User: A loop histidine, flanked by an aspartate and a serine, sits in this site on a cystatin-type domain of mouse kininogen-1. What does an antibody Fv need to bind there?

Target: TDSPDLEPVLKHSIEHFNNNTDHSHLFTLRKVKSAHRQVVAGLNFDITYTIVQTNCSKERFPSLHGDCVALPNGDDGECRGNLFMDINNKIANFSQSCTLYSGD

Starting Fv: VH: QVQLVQSGAEVKKPGSSVKVSCKASGGSFSKVSYSWVRQAPGQGLEYLGYIIQAYNIIRYNQKFKGRVTITADKSTSTAYMELSSLRSEDTAVYYCARTKSPSHSDGPFAYWGQGTMVTVSS VL: DVVMTQSPLSLPVTLGQPASISCRSSQSYLDPDVSLYRYWFQQRPGQSPRRLIYKLSNRDSGVPDRFSGSGSGTDFTLKISRVEAEDVGVYYCMQKSFSPPTFGQGTKLEIK

In silico complex, binder last:
Amino acid sequence: TDSPDLEPVLKHSIEHFNNNTDHSHLFTLRKVKSAHRQVVAGLNFDITYTIVQTNCSKERFPSLHGDCVALPNGDDGECRGNLFMDINNKIANFSQSCTLYSGD
Amino acid sequence: QVQLVQSGAEVKKPGSSVKVSCKASGGSFSKVSYSWVRQAPGQGLEYLGYIIQAYNIIRYNQKFKGRVTITADKSTSTAYMELSSLRSEDTAVYYCARTKSPSHSDGPFAYWGQGTMVTVSS
Amino acid sequence: DVVMTQSPLSLPVTLGQPASISCRSSQSYLDPDVSLYRYWFQQRPGQSPRRLIYKLSNRDSGVPDRFSGSGSGTDFTLKISRVEAEDVGVYYCMQKSFSPPTFGQGTKLEIK
Repeated sequence: TDSPDLEPVLKHSIEHFNNNTDHSHLFTLRKVKSAHRQVVAGLNFDITYTIVQTNCSKERFPSLHGDCVALPNGDDGECRGNLFMDINNKIANFSQSCTLYSGD
Repeated sequence: QVQLVQSGAEVKKPGSSVKVSCKASGGSFSKVSYSWVRQAPGQGLEYLGYIIQAYNIIRYNQKFKGRVTITADKSTSTAYMELSSLRSEDTAVYYCARTKSPSHSDGPFAYWGQGTMVTVSS
Repeated sequence: DVVMTQSPLSLPVTLGQPASISCRSSQSYLDPDVSLYRYWFQQRPGQSPRRLIYKLSNRDSGVPDRFSGSGSGTDFTLKISRVEAEDVGVYYCMQKSFSPPTFGQGTKLEIK
């Protein structure tokens, strides 16, 4: 649950989601529900977190910006990630599982 | 050449469940989005959700929360949609559809299955 | 959910004449990028839907150039420059600017 190591992992996870789905607007992190870290010649992470769709369109914004805010009636999602970060902060064995629900 | 072949028509009782399959051939399976859409007789189209198997990303239309389960099996290149607690209003043709490529740049519903009629009657 | 309203619902057309189908969404962001997520589908009698137009104005491969899409804001239009017998069917607009994607109620095109 160390916050300095967690930020690049979550950034990678959100970017992976945004780059591999065909939504019109970027998603951002809403909340980290749990994070488990294990030291094994690097760091293993098991993280459960939520995401929300923002008002930042993919056409105008290749990545999240500080002015991106949650869309009313946008998708919400819950994700779980497993990954390894080596001593050079390179990410390996990345997996992500997300379930999204559209608003109403 | 991309083909999506769906399972055969089903007749179901209210309160039961149905699981429709969509077998894909031609091109990539795991990194493209497989969507489900239904069409009640004489009616328009209604979106149910999608799956991207390689990334374990599933999306549901909130209208069907708790009743729809969407899955995929990479080893058979087959996507599935299961609808539970069936009602007569669920009588429809159920279609699977996919994106054109893993980039998803042109959006959804580029290729369609032949449809599966599900009839719910007592 | 965003409601997509098509007009007309029934469209009898003489062979060789032009046809136009309008679609209006119940919501719009003022962001012009959002208007690009507009789609058109054709469903011939007894067949699955077929995508004709993606991202407002792009024809899918194999779609004749007599089909064109355009629009802005909440309004967008499918035009057929010269209707042919094979164009008989129901046409659906769709938006995916707002979640979930939603379809119009359909426009039945018939040859009179």

Expert: The structures and binding outcomes here are computational estimates, and none has been measured. Numbering is sequential along each chain. Antibody residues carry HC (heavy chain) or LC (light chain), and all others belong to the target.

Initially, CDR-H2 and the adjoining framework pair backbone to backbone with target Cys98, Leu100 and Ser102. HC Tyr50 meets that histidine, His23, while the light chain forms salt bridges with Asp22, Glu59 and Arg60.

User: Consider LC D33W with LC S97T. LC Asp33 hydrogen-bonds to Ser57 and the Arg60 backbone, and LC Ser97 to Ser24. Does this raise, lower or preserve binding?

Expert: It lowers predicted binding, and no reliable pose emerges. A bulky indole may fit poorly among the aspartate's polar partners, but the edits cannot be separated. The start remains the baseline.

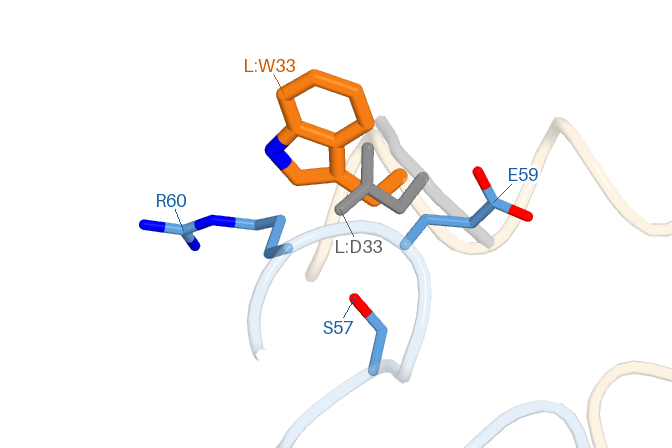
LC D33W, with the old side chain gray, the new one orange, and target Ser57, Glu59 and Arg60 blue. Throughout, dashed lines are the polar contacts of just the one model drawn; the discussion ignores those that don't recur across predictions.

User: HC Ile57 rests against Phe17 and Thr21, and HC Pro108 grazes Asp22. Do HC I57Y and HC P108A compromise binding?

Expert: No, they are a predicted improvement, and both enter the baseline. HC Tyr57 keeps the old packing, reaches Cys98, and hydrogen-bonds to His16 and Gln96. HC Ala108 makes a backbone hydrogen bond to Asp22. Either the ring spanning helix and strand or the freer CDR-H3 backbone could be responsible.

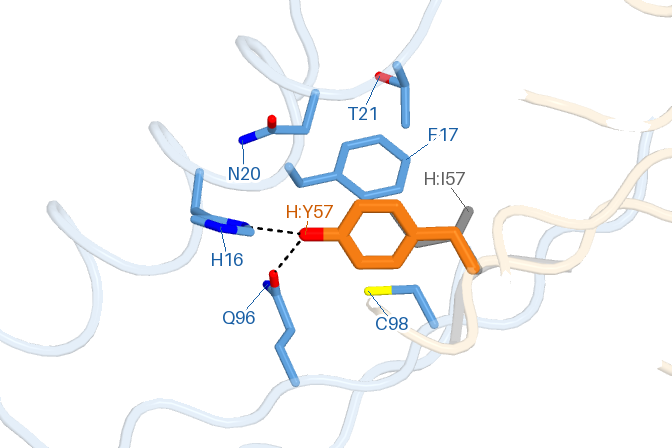
HC I57Y beside target His16, Phe17, Thr21 and Gln96.

User: Which way does affinity move with HC Y57I, HC S105K, LC V34L and LC K96E? HC Tyr57 spans helix and strand, HC Ser105 has no steady partner, LC Val34 brushes His25, and LC Lys96 salt-bridges Asp22.

Expert: Sharply downward in the prediction, with no dependable pose. A glutamate facing Asp22 plausibly causes repulsion, though the other edits may contribute.

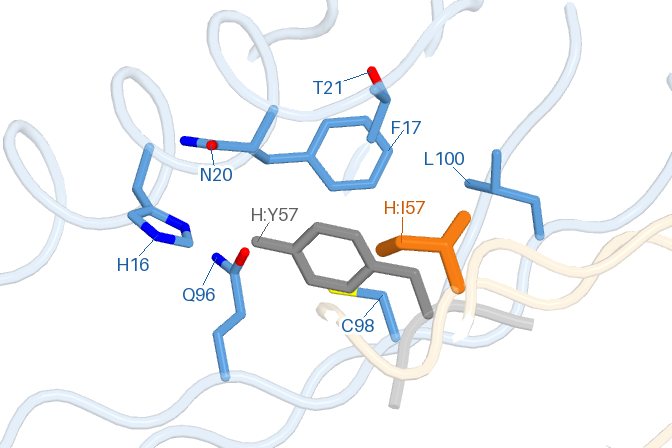
HC Y57I near target Phe17, Thr21, Gln96 and Leu100.

User: Consider HC N56H, Y57E, R59S and G107Y. Besides the tyrosine, this replaces HC Asn56 against Ser97, HC Gly107 near Asp22, and HC Arg59, which salt-bridges Asp75 and touches His23 and Leu100. Is binding raised, lowered or preserved?

Expert: Preserved, as modelled, so the baseline stands. HC His56 keeps the backbone pairing with Cys98, HC Glu57 hydrogen-bonds to Thr21 and the Asp22 backbone, HC Ser59 touches only Leu100, and HC Tyr107 hardly engages. The Asp75 salt bridge seems dispensable, or the new bonds offset its loss.

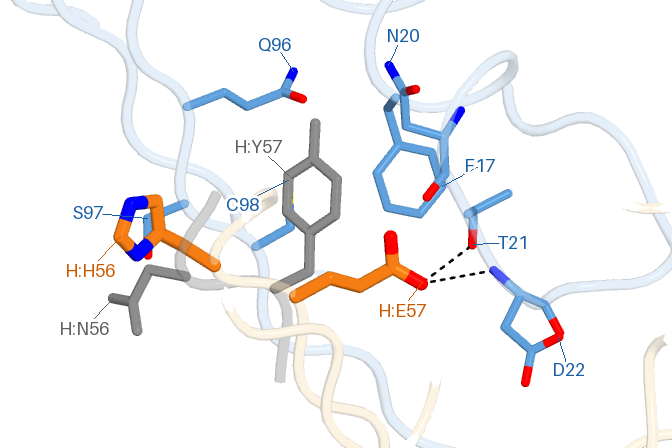
HC Y57E and N56H with target Thr21, Asp22, Ser97 and Cys98.

User: Do HC Y57S and LC D33L compromise binding? The tyrosine bonds to His16 and Gln96, and the aspartate to Ser57.

Expert: Yes, predicted binding suffers badly. There is no trustworthy structure to inspect, but losing aromatic packing in one place and a polar contact in another could explain it.

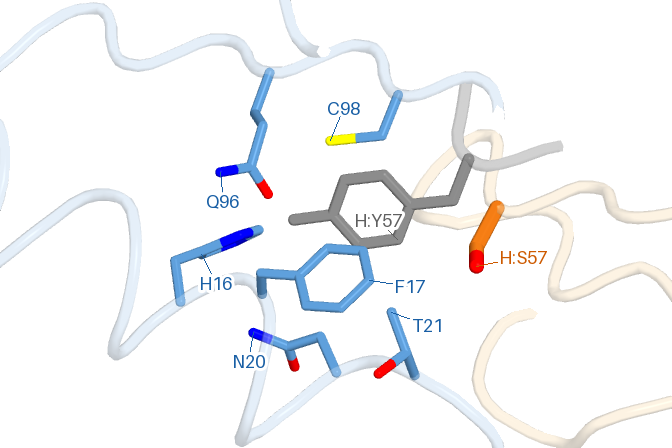
HC Y57S facing target His16, Phe17 and Gln96.

User: LC Asp31 salt-bridges Arg60, and LC Tyr37 lies against Ser24 and Glu59. Where does affinity go with LC D31W and Y37M?

Expert: Downward, by the computation. LC Trp31 settles against Asn55, and LC Met37 retains only Ser24. Loosening the hold on the charged Glu59 and Arg60 pair is the likely cost.

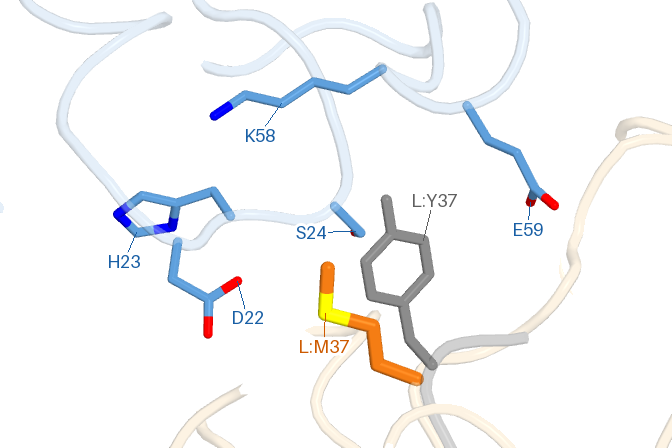
LC Y37M near target Ser24 and Glu59.

User: Consider just HC Y57I and LC V34L, replacing the ring that reaches Gln96 and the valine skimming His25. Does binding rise, fall or hold?

Expert: It is predicted to fall steeply, leaving the pose uncertain. These two edits therefore need no accompanying charge reversal to do harm. The lost tyrosine contacts are a reasonable suspect, although the leucine is not cleared.

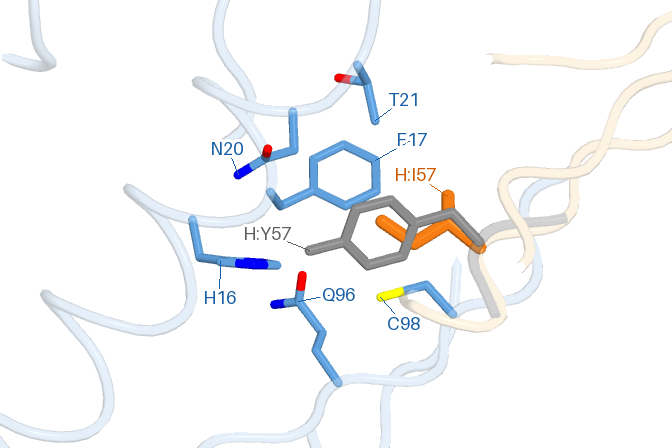
HC Y57I with target His16, Phe17, Gln96 and Cys98.

User: Does a mutant with HC Y50S and LC D31E, L36R and P100L compromise binding? In order, the old residues contact His23, Arg60, Glu59, and Ser102 with Gly103.

Expert: No, it matches the baseline in the prediction and is not kept. HC Ser50 loses His23, LC Glu31 preserves the Arg60 salt bridge, LC Arg36 adds one to Glu59, and LC Leu100 still touches Ser102. Better charge pairing may balance the lost ring.

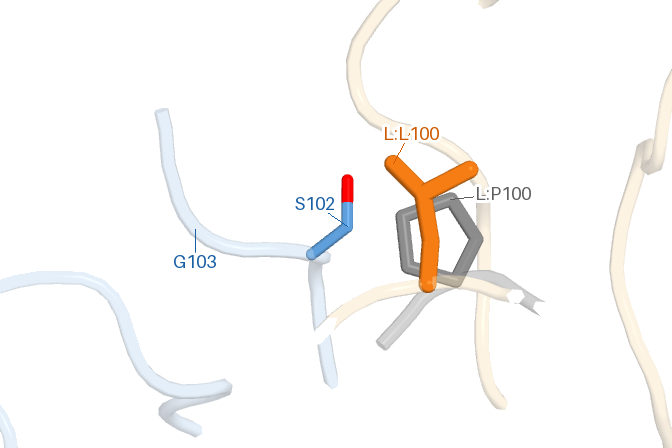
LC P100L beside target Ser102 and Gly103.

User: Which direction does affinity take with HC Y57I and I58L? HC Tyr57 covers Phe17 and Thr21, while HC Ile58 pairs its backbone with Cys98 and Leu100.

Expert: Far downward, as computed, and no pose is secure. Leucine can make the same backbone bonds, but it favors strands less than isoleucine does, which might compound the tyrosine's removal.

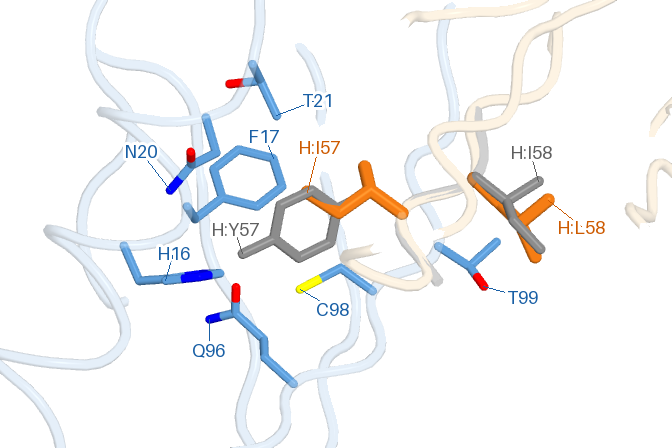
HC Y57I and I58L near target Phe17, Cys98 and Thr99.

User: Consider HC I58H and R59I with LC Y37Q and S97Q. HC Ile58 pairs with the strand, HC Arg59 with Asp75, LC Tyr37 touches Ser24 and Glu59, and LC Ser97 now only brushes Ser24 and His25. Is binding raised, lowered or preserved?

Expert: Preserved in the model, leaving the baseline unchanged. HC His58 keeps the backbone bonds and touches Thr99, and HC Ile59 lies against Leu100 and Tyr101. LC Gln37 loses Glu59, while LC Gln97 engages Ser24 and His25. Added packing may repay the losses.

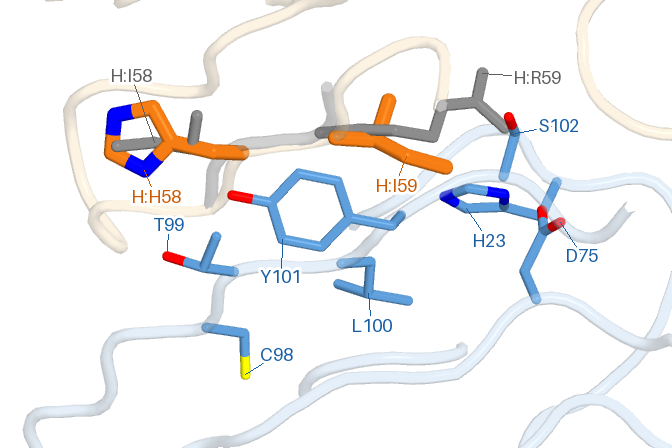
HC R59I and I58H with target Asp75, Thr99, Leu100 and Tyr101.

User: Do HC Y57I and R59F compromise binding? They remove the hydrogen bonds to His16 and Gln96 and the salt bridge to Asp75.

Expert: No, they bring a large predicted improvement and become the baseline. HC Ile57 nestles against Phe17, Asn20 and Thr21, and HC Phe59 contacts His23, Asp75, Leu100, Tyr101 and Ser102. Since the other mutants carrying HC Y57I fare poorly, the phenylalanine is the likelier source, perhaps by filling the space between loop and strand. The two edits could also cooperate.

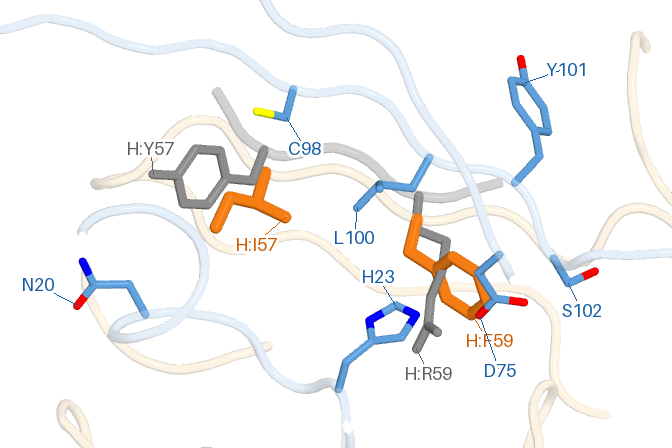
HC Y57I and R59F among target Asn20, His23, Asp75, Leu100 and Tyr101.

User: HC Lys100 has no lasting contact, and LC Ser97 skims Ser24 and His25. Which way does affinity move with HC K100P and LC S97L?

Expert: Nowhere; predicted affinity stays put, as does the baseline. LC Leu97 leans on His25 and makes backbone hydrogen bonds to it and Ser24, while HC Pro100 stays uninvolved. Salt bridges to Glu59 and Arg60 lapse elsewhere, possibly cancelling the gain.

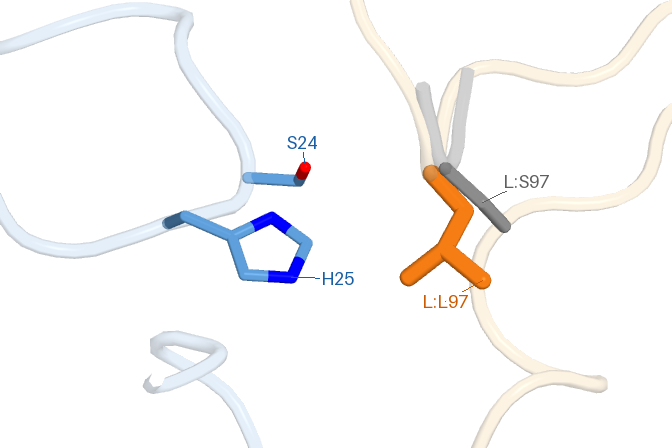
LC S97L beside target Ser24 and His25.

User: Consider HC T99R and S103D. The threonine just reaches Asp22, and the serine has no steady partner. Does binding rise, fall or hold?

Expert: It is expected to hold, and neither edit is kept. HC Arg99 salt-bridges Asp22, while HC Asp103 finds no partner. Asp22 already pairs with LC Lys96, so another positive charge may add little, and some light-chain contacts with Glu59 and Arg60 slip.

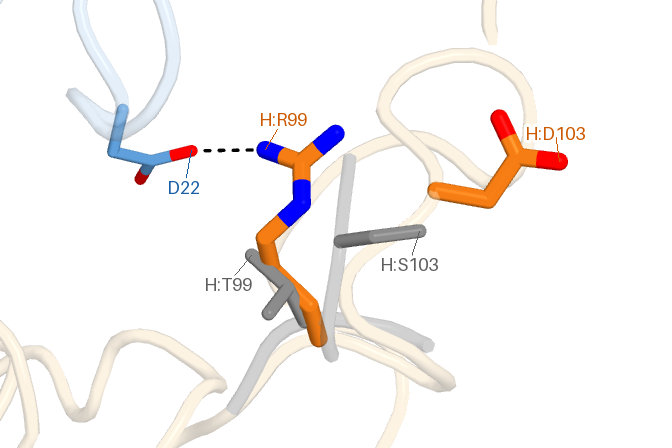
HC T99R and S103D with target Asp22.

User: Do HC S28T, S30G and K100P with LC S97L compromise binding? Only LC Ser97 has even a faint contact, with Ser24 and His25.

Expert: No, they give a slight predicted improvement, and all four join the baseline. LC Leu97 again packs against His25 and bonds to it through the backbone. The additions at HC 28 and 30 apparently tip the balance, yet neither steadily touches the target, so contacts do not explain the gain.

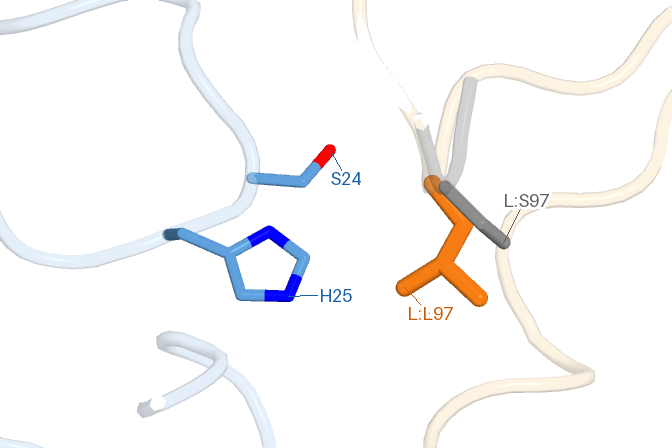
LC S97L next to target Ser24 and His25.

User: Where does affinity go with HC N56G and A108P plus LC P32S and L97T? HC Asn56 meets Ser97 and Cys98, HC Ala108 grazes Asp22, LC Pro32 lacks a partner, and LC Leu97 holds His25.

Expert: Nowhere much, by the prediction, so the baseline stays. HC Gly56 still pairs with Cys98, suggesting that the backbone matters most there. HC Pro108, LC Ser32 and LC Thr97 make only glancing contacts, and new packing by HC His104 on Thr21 and Asp22 may compensate.

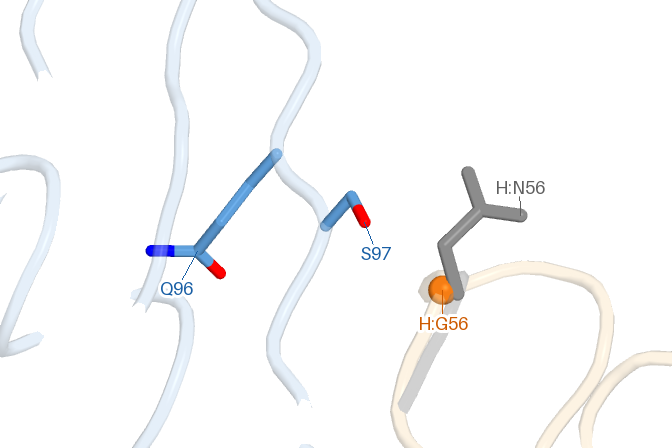
HC N56G near target Gln96 and Ser97.

User: Consider HC N56G with HC F59R, replacing the asparagine against Ser97 and the ring between His23 and Leu100. Is binding raised, lowered or preserved?

Expert: Greatly lowered in the prediction, with no credible pose. The glycine is tolerated in the previous mutant, which points to the phenylalanine's loss. A flexible, charged arginine probably cannot reproduce its packing.

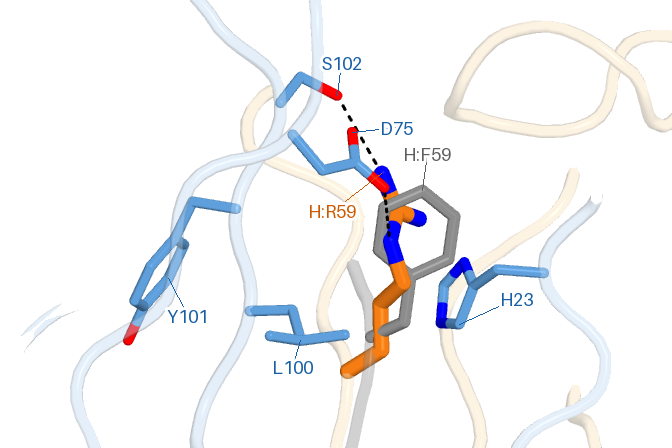
HC F59R among target His23, Asp75, Leu100 and Tyr101.

User: Do HC Y55Q, I57N and H104S with LC L36K compromise binding? HC Tyr55 touches Asn20, HC Ile57 the patch around Phe17, HC His104 Lys58, and LC Leu36 Glu59.

Expert: Yes, modelled binding weakens. HC Gln55 hydrogen-bonds to His16 and HC Asn57 to the Asn20 backbone, but HC Ser104 loses Lys58 and LC Lys36 scarcely reaches Glu59. The new polar bonds seemingly fail to repay the lost packing.

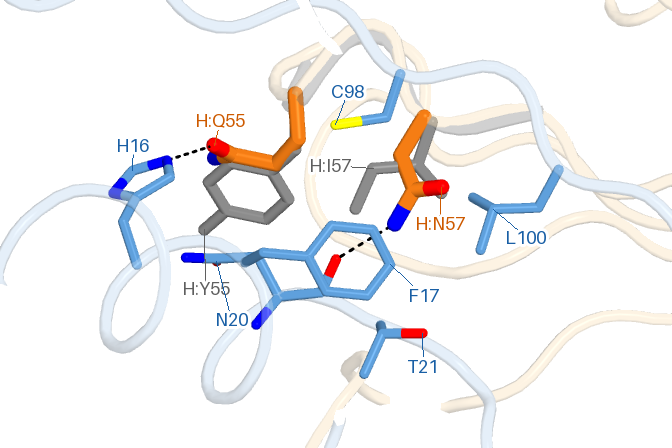
HC I57N and Y55Q facing target His16, Phe17, Asn20 and Thr21.

User: Which design comes out best overall?

Expert: The one carrying HC S28T, S30G, R59F, K100P and P108A with LC S97L, and with HC 57 back at isoleucine. Its interface is confidently modelled, and it is predicted to bind far better than the start.

Final Fv: VH: QVQLVQSGAEVKKPGSSVKVSCKASGGTFGKVSYSWVRQAPGQGLEYLGYIIQAYNIIFYNQKFKGRVTITADKSTSTAYMELSSLRSEDTAVYYCARTPSPSHSDGAFAYWGQGTMVTVSS VL: DVVMTQSPLSLPVTLGQPASISCRSSQSYLDPDVSLYRYWFQQRPGQSPRRLIYKLSNRDSGVPDRFSGSGSGTDFTLKISRVEAEDVGVYYCMQKLFSPPTFGQGTKLEIK

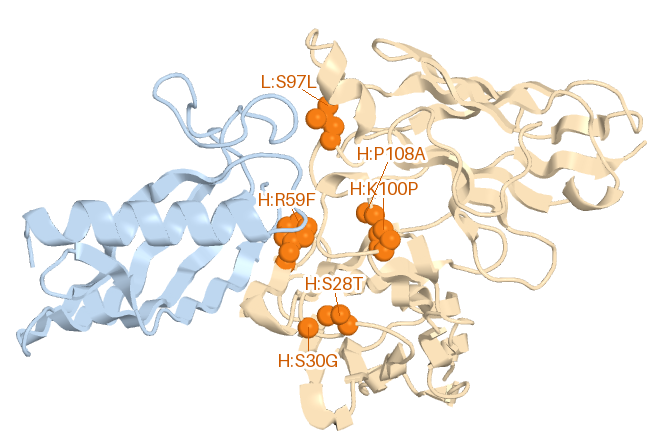
The whole final complex, with the target pale blue, the binder pale orange, and side chains that differ from the start as orange spheres.

User: What does this target want from a binder?

Expert: The predictions favor backbone pairing from HC 56, 58 and 60 to target Cys98, Leu100 and Ser102, with phenylalanine at HC 59 packed between His23 and the strand. At HC 57, isoleucine suits the Phe17 patch alongside that phenylalanine, whereas designs with HC Arg59 do better with tyrosine there.

Around this core, the favored design keeps complementary charges: LC Lys96 for Asp22, LC Lys55 for Glu59, and an acid at LC 31 for Arg60. HC 56 and LC 97 accept varied side chains, and extra salt bridges bring no evident gain.

The predictions argue against restoring HC Arg59, especially beside HC Ile57, and against serine at HC 57, bulky hydrophobic replacements for LC Asp31 or LC Asp33, and trading several packing residues for polar ones. Each warning rests on combined edits, so blame for any single residue remains an inference.